Designing a nanobody against a 3-hydroxyacyl-ACP dehydratase

A surface made largely of loops poses a double chemical problem: its nonpolar side chains need cover from water, while any backbone groups buried along with them need hydrogen-bond partners. The site studied here, on 3-hydroxyacyl-ACP dehydratase from Flavihumibacter, was such a surface, and the binder was a nanobody of 125 residues. All structures and binding effects described here were computed, and none was measured.

Target sequence: MILTGDFFTMQTLDKGDGMVKAGLLWNAEHPIFKGHFPGQPVVPGVCMIQLIQETLEQALDKPVQLISSSQIKFLHVIDPHQFPATDLLIQYSVNAMGTYQVSSTLQLGNTTFLKMNAVFSA

Starting nanobody: QVQLVESGGGSVQAGGSLRLSCAASGNISNIFAMGWFRQGPGKEREGVASIIRTDGRTYYTDSVKGRFTISQDNAKNTIYLQMNSLKPEDTAMYFCAGADWLYYSGGYEEDYAYWGRGTQVTVSS

Residues are numbered sequentially along each chain, without an antibody numbering scheme. Each trial made replacements in the template, meaning the best nanobody so far, and was compared with it.

Trial 1. Histidine in place of Tyr59, in CDR2, was predicted to be helpful. Tyrosine had rested against the target's Phe37, Pro38 and Gln40; the smaller ring lay along Pro38, Gly39 and Gln40. Elsewhere, binder Gly107 gained a backbone hydrogen bond with target Phe37, and binder Arg57 bonded to target Gln82, although binder Tyr108 left target Lys34. The smaller ring may have let this target loop settle closer. The variant became the template.

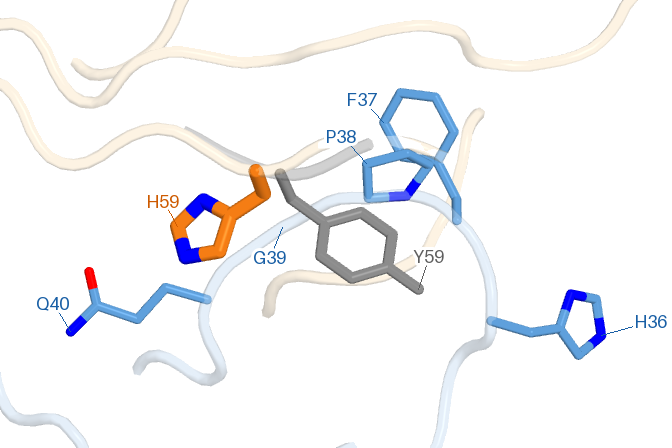
Histidine (orange) in place of Tyr59 (gray), with target residues His36 to Gln40 (blue). The close-ups each come from a single predicted structure, whose polar contacts are dashed; some don't hold up in repeat predictions, and the text doesn't count them.

Trial 2. Valine in place of Phe32 (CDR1), lysine in place of Arg57 (CDR2) and asparagine in place of Tyr103 (CDR3) together scored far above the template. Phenylalanine had covered the target's Val42 and Val77, whereas valine only grazed Val77. Lysine kept the bond to target Gln82 but lost the Asp79 salt bridge and Gln40 contact, and asparagine largely gave up tyrosine's contact with target Val46. Meanwhile, binder Ile52 reached target Val77 and binder Trp101 reached target Leu75. Shedding bulk may have improved the fit, but no single replacement could be credited. All three were carried forward.

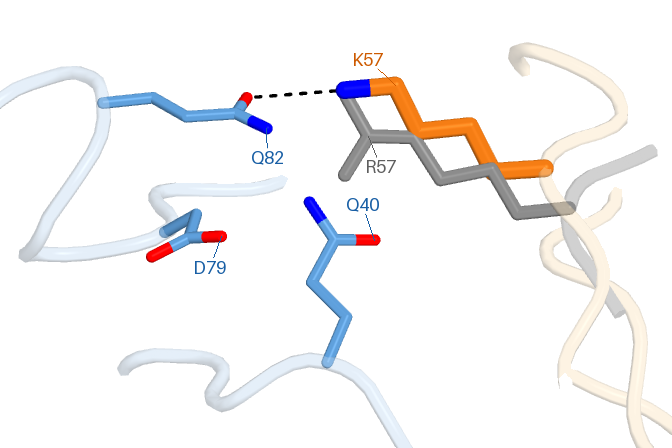
Lysine in place of Arg57, with target Gln40, Asp79 and Gln82.

Trial 3. Tryptophan in place of Tyr108, in CDR3, was predicted to be harmless. Tyrosine had hydrogen-bonded to the target backbone at Pro31 and Gly35 and leaned on Ile32 and Gly35. Tryptophan bonded to the Ile32 backbone and lay against Lys34 and Gly35. Either aromatic hydrogen-bond donor apparently suited this spot, and the template stayed unchanged.

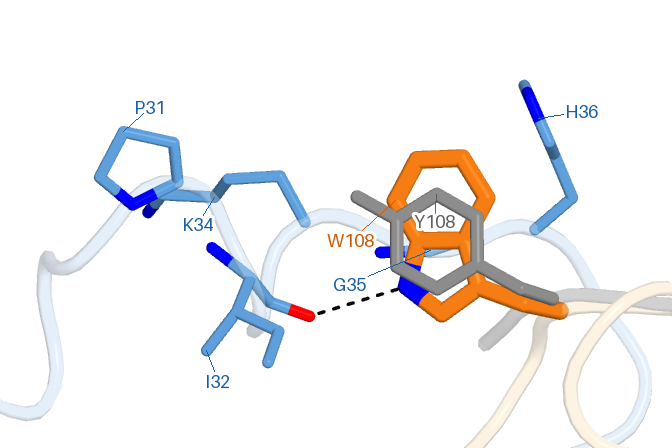
Tryptophan in place of Tyr108, with target Pro31, Ile32 and Lys34 to His36.

Trial 4. With arginine in place of Leu102, in CDR3, the design scored level with the template. The backbone hydrogen bonds to target Gly45 and Val46 survived, as did packing against Val46, but contact with Gly45 and Phe74 faded. Binder Trp101 shifted from target residues 75 to 77 toward Gly45 and Ile49. Arginine's long hydrocarbon stem probably stood in for leucine. It was not adopted.

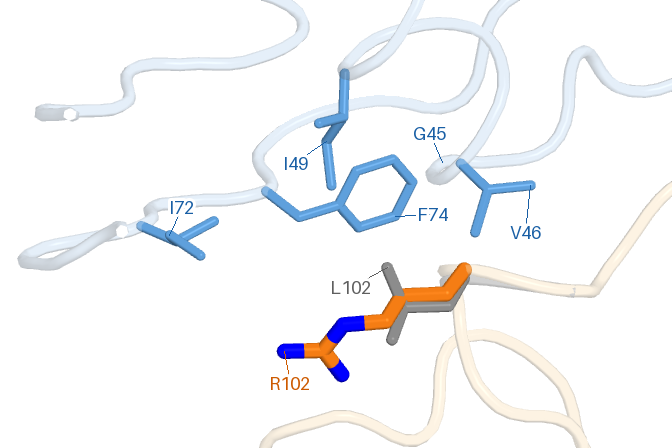
Arginine in place of Leu102, with target Gly45, Val46, Ile49, Ile72 and Phe74.

Trial 5. Serine in place of Gly107, in CDR3, made the nanobody far less likely to bind, by the model. Glycine had formed backbone hydrogen bonds with the target's His36 and Phe37, whereas the variant could not be placed reliably. Glycine permits close approaches and unusual backbone angles, and either may have been needed here. Gly107 was retained.

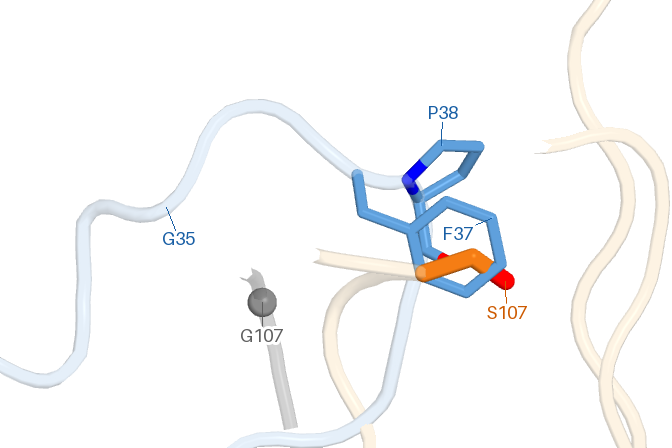
Serine in place of Gly107, overlaid on the template's pose, with target Gly35, Phe37 and Pro38.

Trial 6. Phenylalanine in place of Thr54 and asparagine in place of His59, both in CDR2, together with aspartate in place of Tyr108, scored below the template. Threonine had only brushed target Leu75, and phenylalanine reached His76 and Val77. However, asparagine lost target Gln40, and aspartate made none of tyrosine's hydrogen bonds, plausibly because a carboxylate cannot donate to backbone carbonyls. Binder Gly107 also lost its bond to target His36. The effects could not be separated, and the set was dropped.

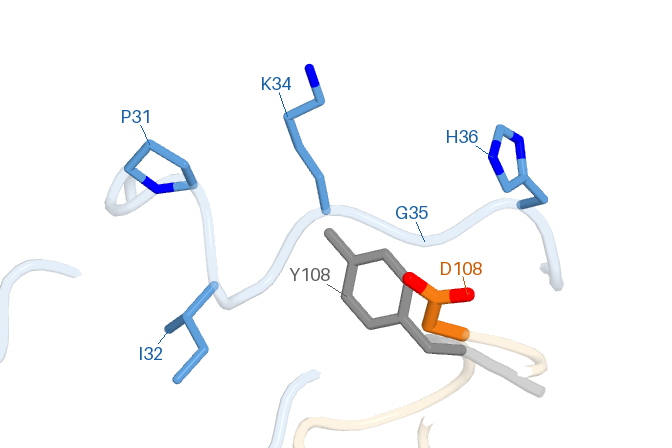
Aspartate in place of Tyr108, with target Pro31, Ile32 and Lys34 to His36.

Trial 7. Asparagine in place of Ser105, in CDR3, was predicted to be harmful. It kept serine's contact with target Ile32 and backbone bond with Val42, and added a hydrogen bond to the Ile32 backbone and contact with Pro44. Binder Trp101 lost target Leu75, but that also happened in harmless trials, so the contacts did not explain the result. Serine stayed.

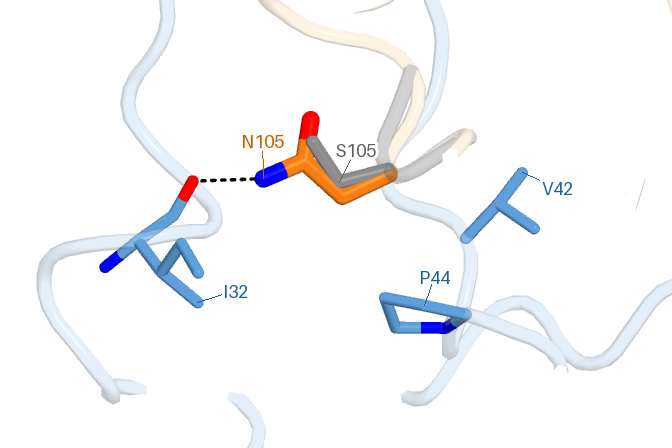
Asparagine in place of Ser105, with target Ile32, Val42 and Pro44.

Trial 8. A variant with phenylalanine in place of Trp101, tyrosine in place of Ser105 and valine in place of Tyr108, all in CDR3, was predicted to bind much more weakly. Tryptophan had spanned the target from Phe74 to Val77; phenylalanine kept the backbone bond to Gly45 but covered only Phe74. Tyrosine added target Pro44, while valine lost the old hydrogen bonds and touched only Gly35. Shrinking both large aromatics was a plausible cause, though crowding at position 105 could have contributed. None was kept.

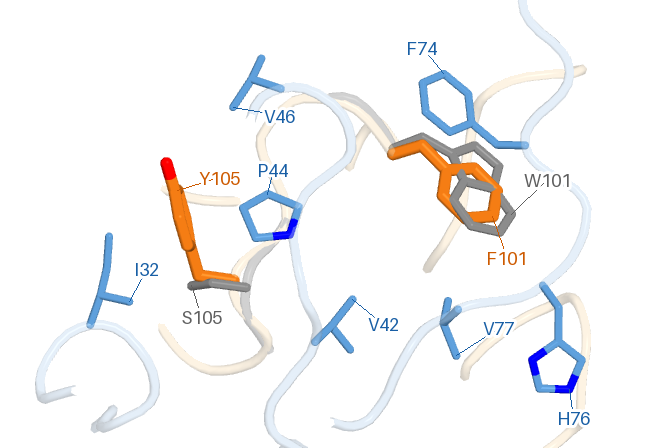
Phenylalanine in place of Trp101 and tyrosine in place of Ser105, with target Ile32, Val42, Pro44, Val46, Phe74, His76 and Val77.

Trial 9. Methionine in place of Leu102 left predicted binding about the same. It preserved leucine's backbone bonds and its contacts with target Gly45, Val46 and Phe74, and extended to Ile49. A flexible nonpolar chain seemed to suit this hydrophobic patch, but the extra reach brought no clear gain. Leucine remained.

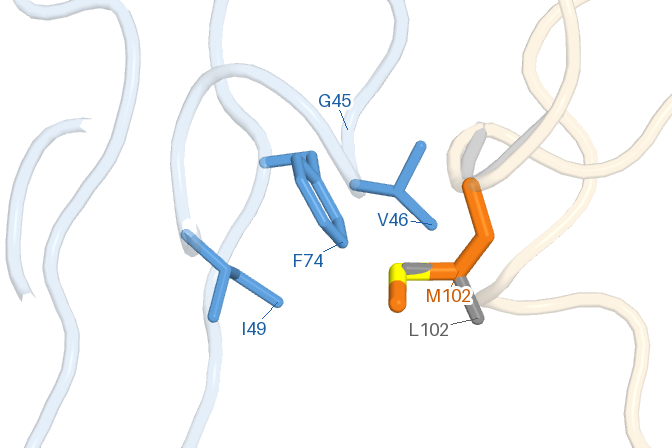
Methionine in place of Leu102, with target Gly45, Val46, Ile49 and Phe74.

Trial 10. Arginine in place of Tyr104, in CDR3, scored far below the template. Tyrosine had lain against target Val42, and with arginine no dependable binding arrangement emerged. A charged group was probably a poor substitute for a ring on this nonpolar surface. The template was unchanged.

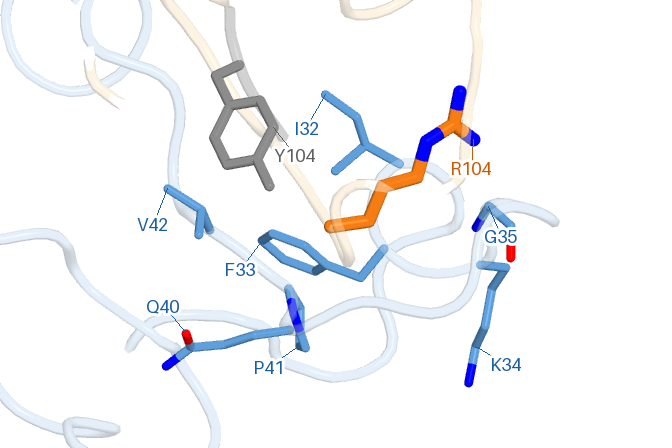
Arginine in place of Tyr104, overlaid on the template's pose, with target Ile32 to Gly35 and Gln40 to Val42.

Trial 11. Lysine in place of Tyr104 was predicted to be very harmful. Again, tyrosine's contact with target Val42 gave way to an uncertain complex. The two results suggested that this position needed its ring, rejected positive charge, or both. Tyrosine was kept.

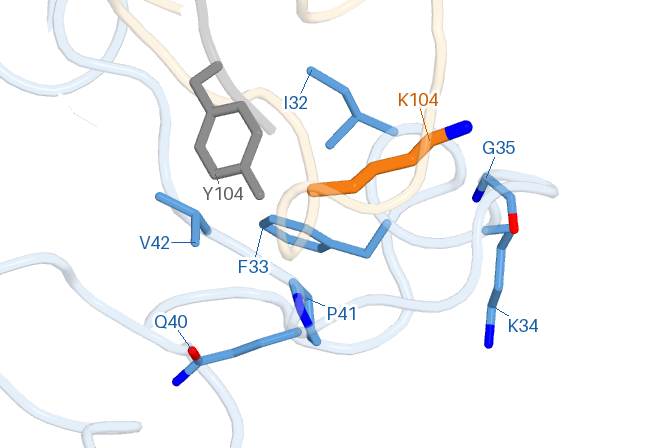
Lysine in place of Tyr104, overlaid on the template's pose, with target Ile32 to Gly35 and Gln40 to Val42.

Trial 12. With serine in place of Gly106, in CDR3, the design was less likely to bind, by the model. Glycine had only skimmed the target's Phe37, Gly39, Gln40 and Val42. Serine bonded to the target's Ile32 backbone and touched Phe33, but neighbouring binder Gly107 lost its backbone bonds to target His36 and Phe37. The new side chain seemingly gained its contacts by displacing the loop, and it was discarded.

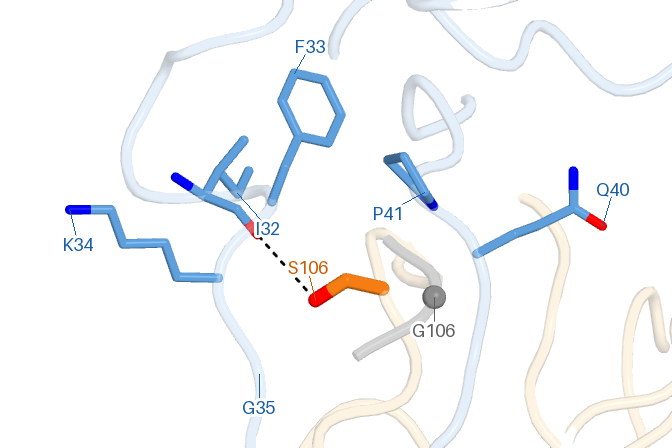
Serine in place of Gly106, with target Ile32 to Gly35, Gln40 and Pro41.

Trial 13. Valine in place of Thr54, glutamine in place of His59 and threonine in place of Glu110 (CDR3) were jointly predicted to weaken binding. Position 54 lost its slight touch on target Leu75, and position 110 had no steady contact before or after. Glutamine, like asparagine earlier, kept target Pro38 and Gly39 but lost Gln40. That hinted at a preference for histidine, although neither trial isolated it. The template stood.

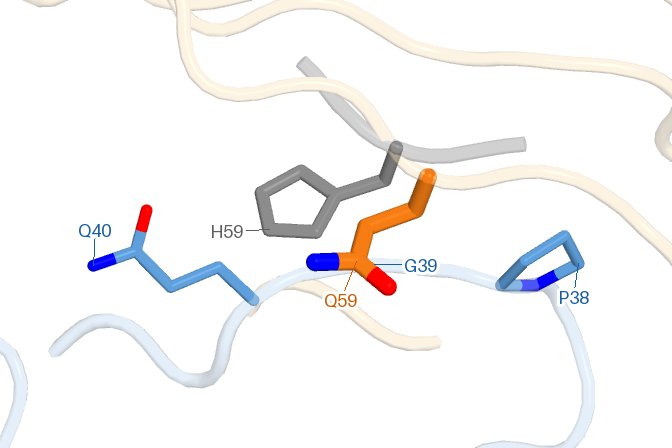
Glutamine in place of His59, with target Pro38, Gly39 and Gln40.

Trial 14. Glutamate in place of Gly107 scored far below the template. Where glycine had paired with the backbone of target His36 and Phe37, the variant yielded no trustworthy structure of the complex. Since small, neutral serine had fared similarly, having a side chain at all seemed a likelier cause than charge. Glycine stayed.

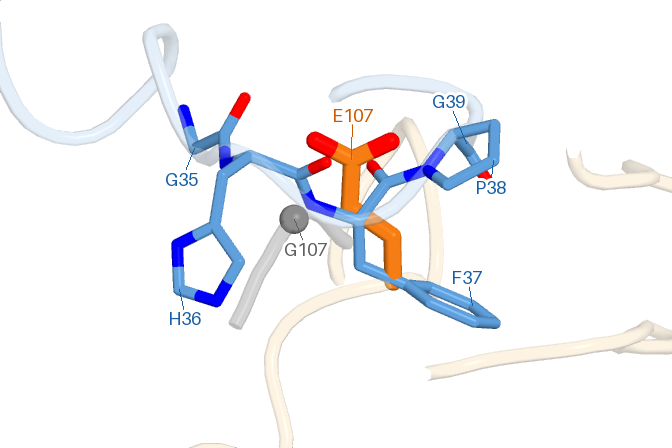
Glutamate in place of Gly107, overlaid on the template's pose, with target Gly35 to Gly39.

Trial 15. Phenylalanine in place of Tyr112, in CDR3, was predicted to be harmless. Tyrosine had scarcely met target Phe37, and phenylalanine made fuller contact with it. The hydroxyl appeared dispensable, but removing it offered no clear advantage, and the replacement was not carried forward.

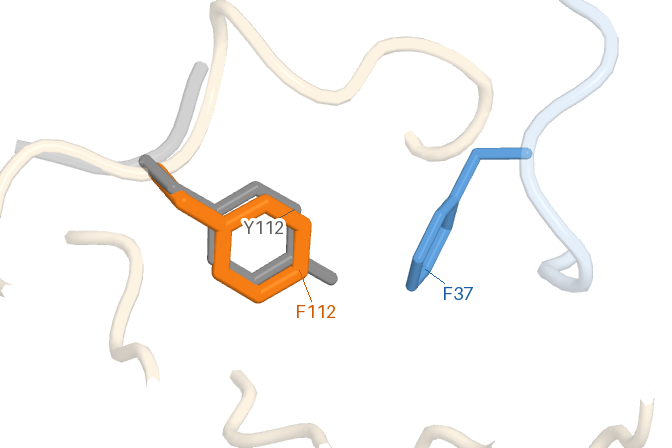
Phenylalanine in place of Tyr112, with target Phe37.

Trial 16. The variant with threonine in place of Leu102 was predicted to bind more weakly. Its backbone still bonded to target Gly45 and Val46, but leucine's packing against those residues and Phe74 vanished. Leucine, methionine and arginine had all covered Val46, which short, branched threonine presumably could not do. Leucine was retained.

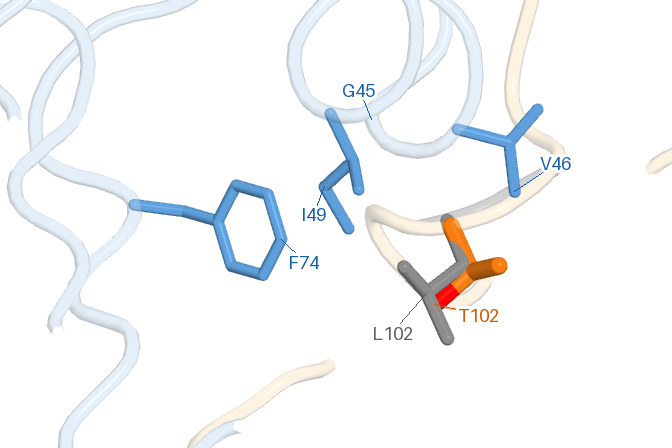
Threonine in place of Leu102, with target Gly45, Val46, Ile49 and Phe74.

Trial 17. Leucine in place of Trp101, phenylalanine in place of Ser105 and valine in place of Gly106 together made binding far less likely, by the model. The original residues had met the target at Phe74 to Val77, Gly45, Ile32 and Val42; the variant had no reliable placement. Lost aromatic cover and a crowded loop were both plausible causes, and the set was rejected.

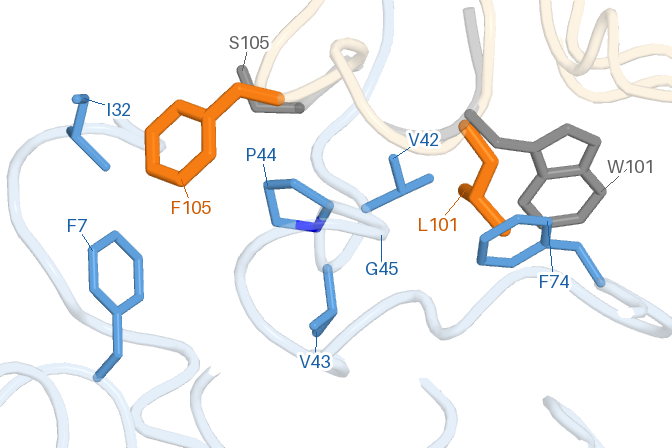
Leucine in place of Trp101 and phenylalanine in place of Ser105, with target Phe7, Ile32, Val42 to Gly45 and Phe74.

The best design overall came from trial 2 and carried Val32, Lys57, His59 and Asn103. It scored far above the starting nanobody, and its interface was modelled with confidence.

Final nanobody: QVQLVESGGGSVQAGGSLRLSCAASGNISNIVAMGWFRQGPGKEREGVASIIRTDGKTHYTDSVKGRFTISQDNAKNTIYLQMNSLKPEDTAMYFCAGADWLNYSGGYEEDYAYWGRGTQVTVSS

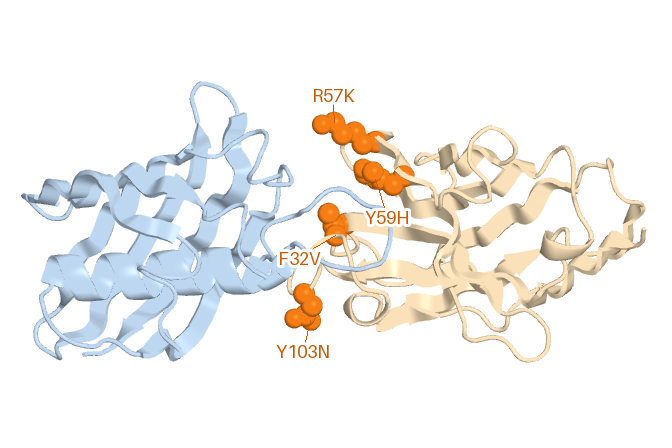
The final complex, with the target in pale blue, the binder in pale orange and side chains that differ from the start as orange spheres.

Against this target, the predictions favored a CDR3 that paired with the target's backbone through binder positions 101, 102, 105 and 107 while covering nearby nonpolar surfaces. They favored Trp101 across target Phe74 to Val77, though it was only replaced in combinations, along with a long side chain at 102 over target Val46 and Tyr104 on target Val42. Ser105, Gly106 and Gly107 were best left small, and tyrosine or tryptophan served at 108 beside target Gly35. Outside that stretch, they favored His59 along target Pro38 to Gln40 and, as a group, smaller residues at 32, 57 and 103. They disfavored threonine at 102, positive charge at 104, asparagine at 105 and added side chains at 106 or, especially, 107, even where a replacement brought new contacts.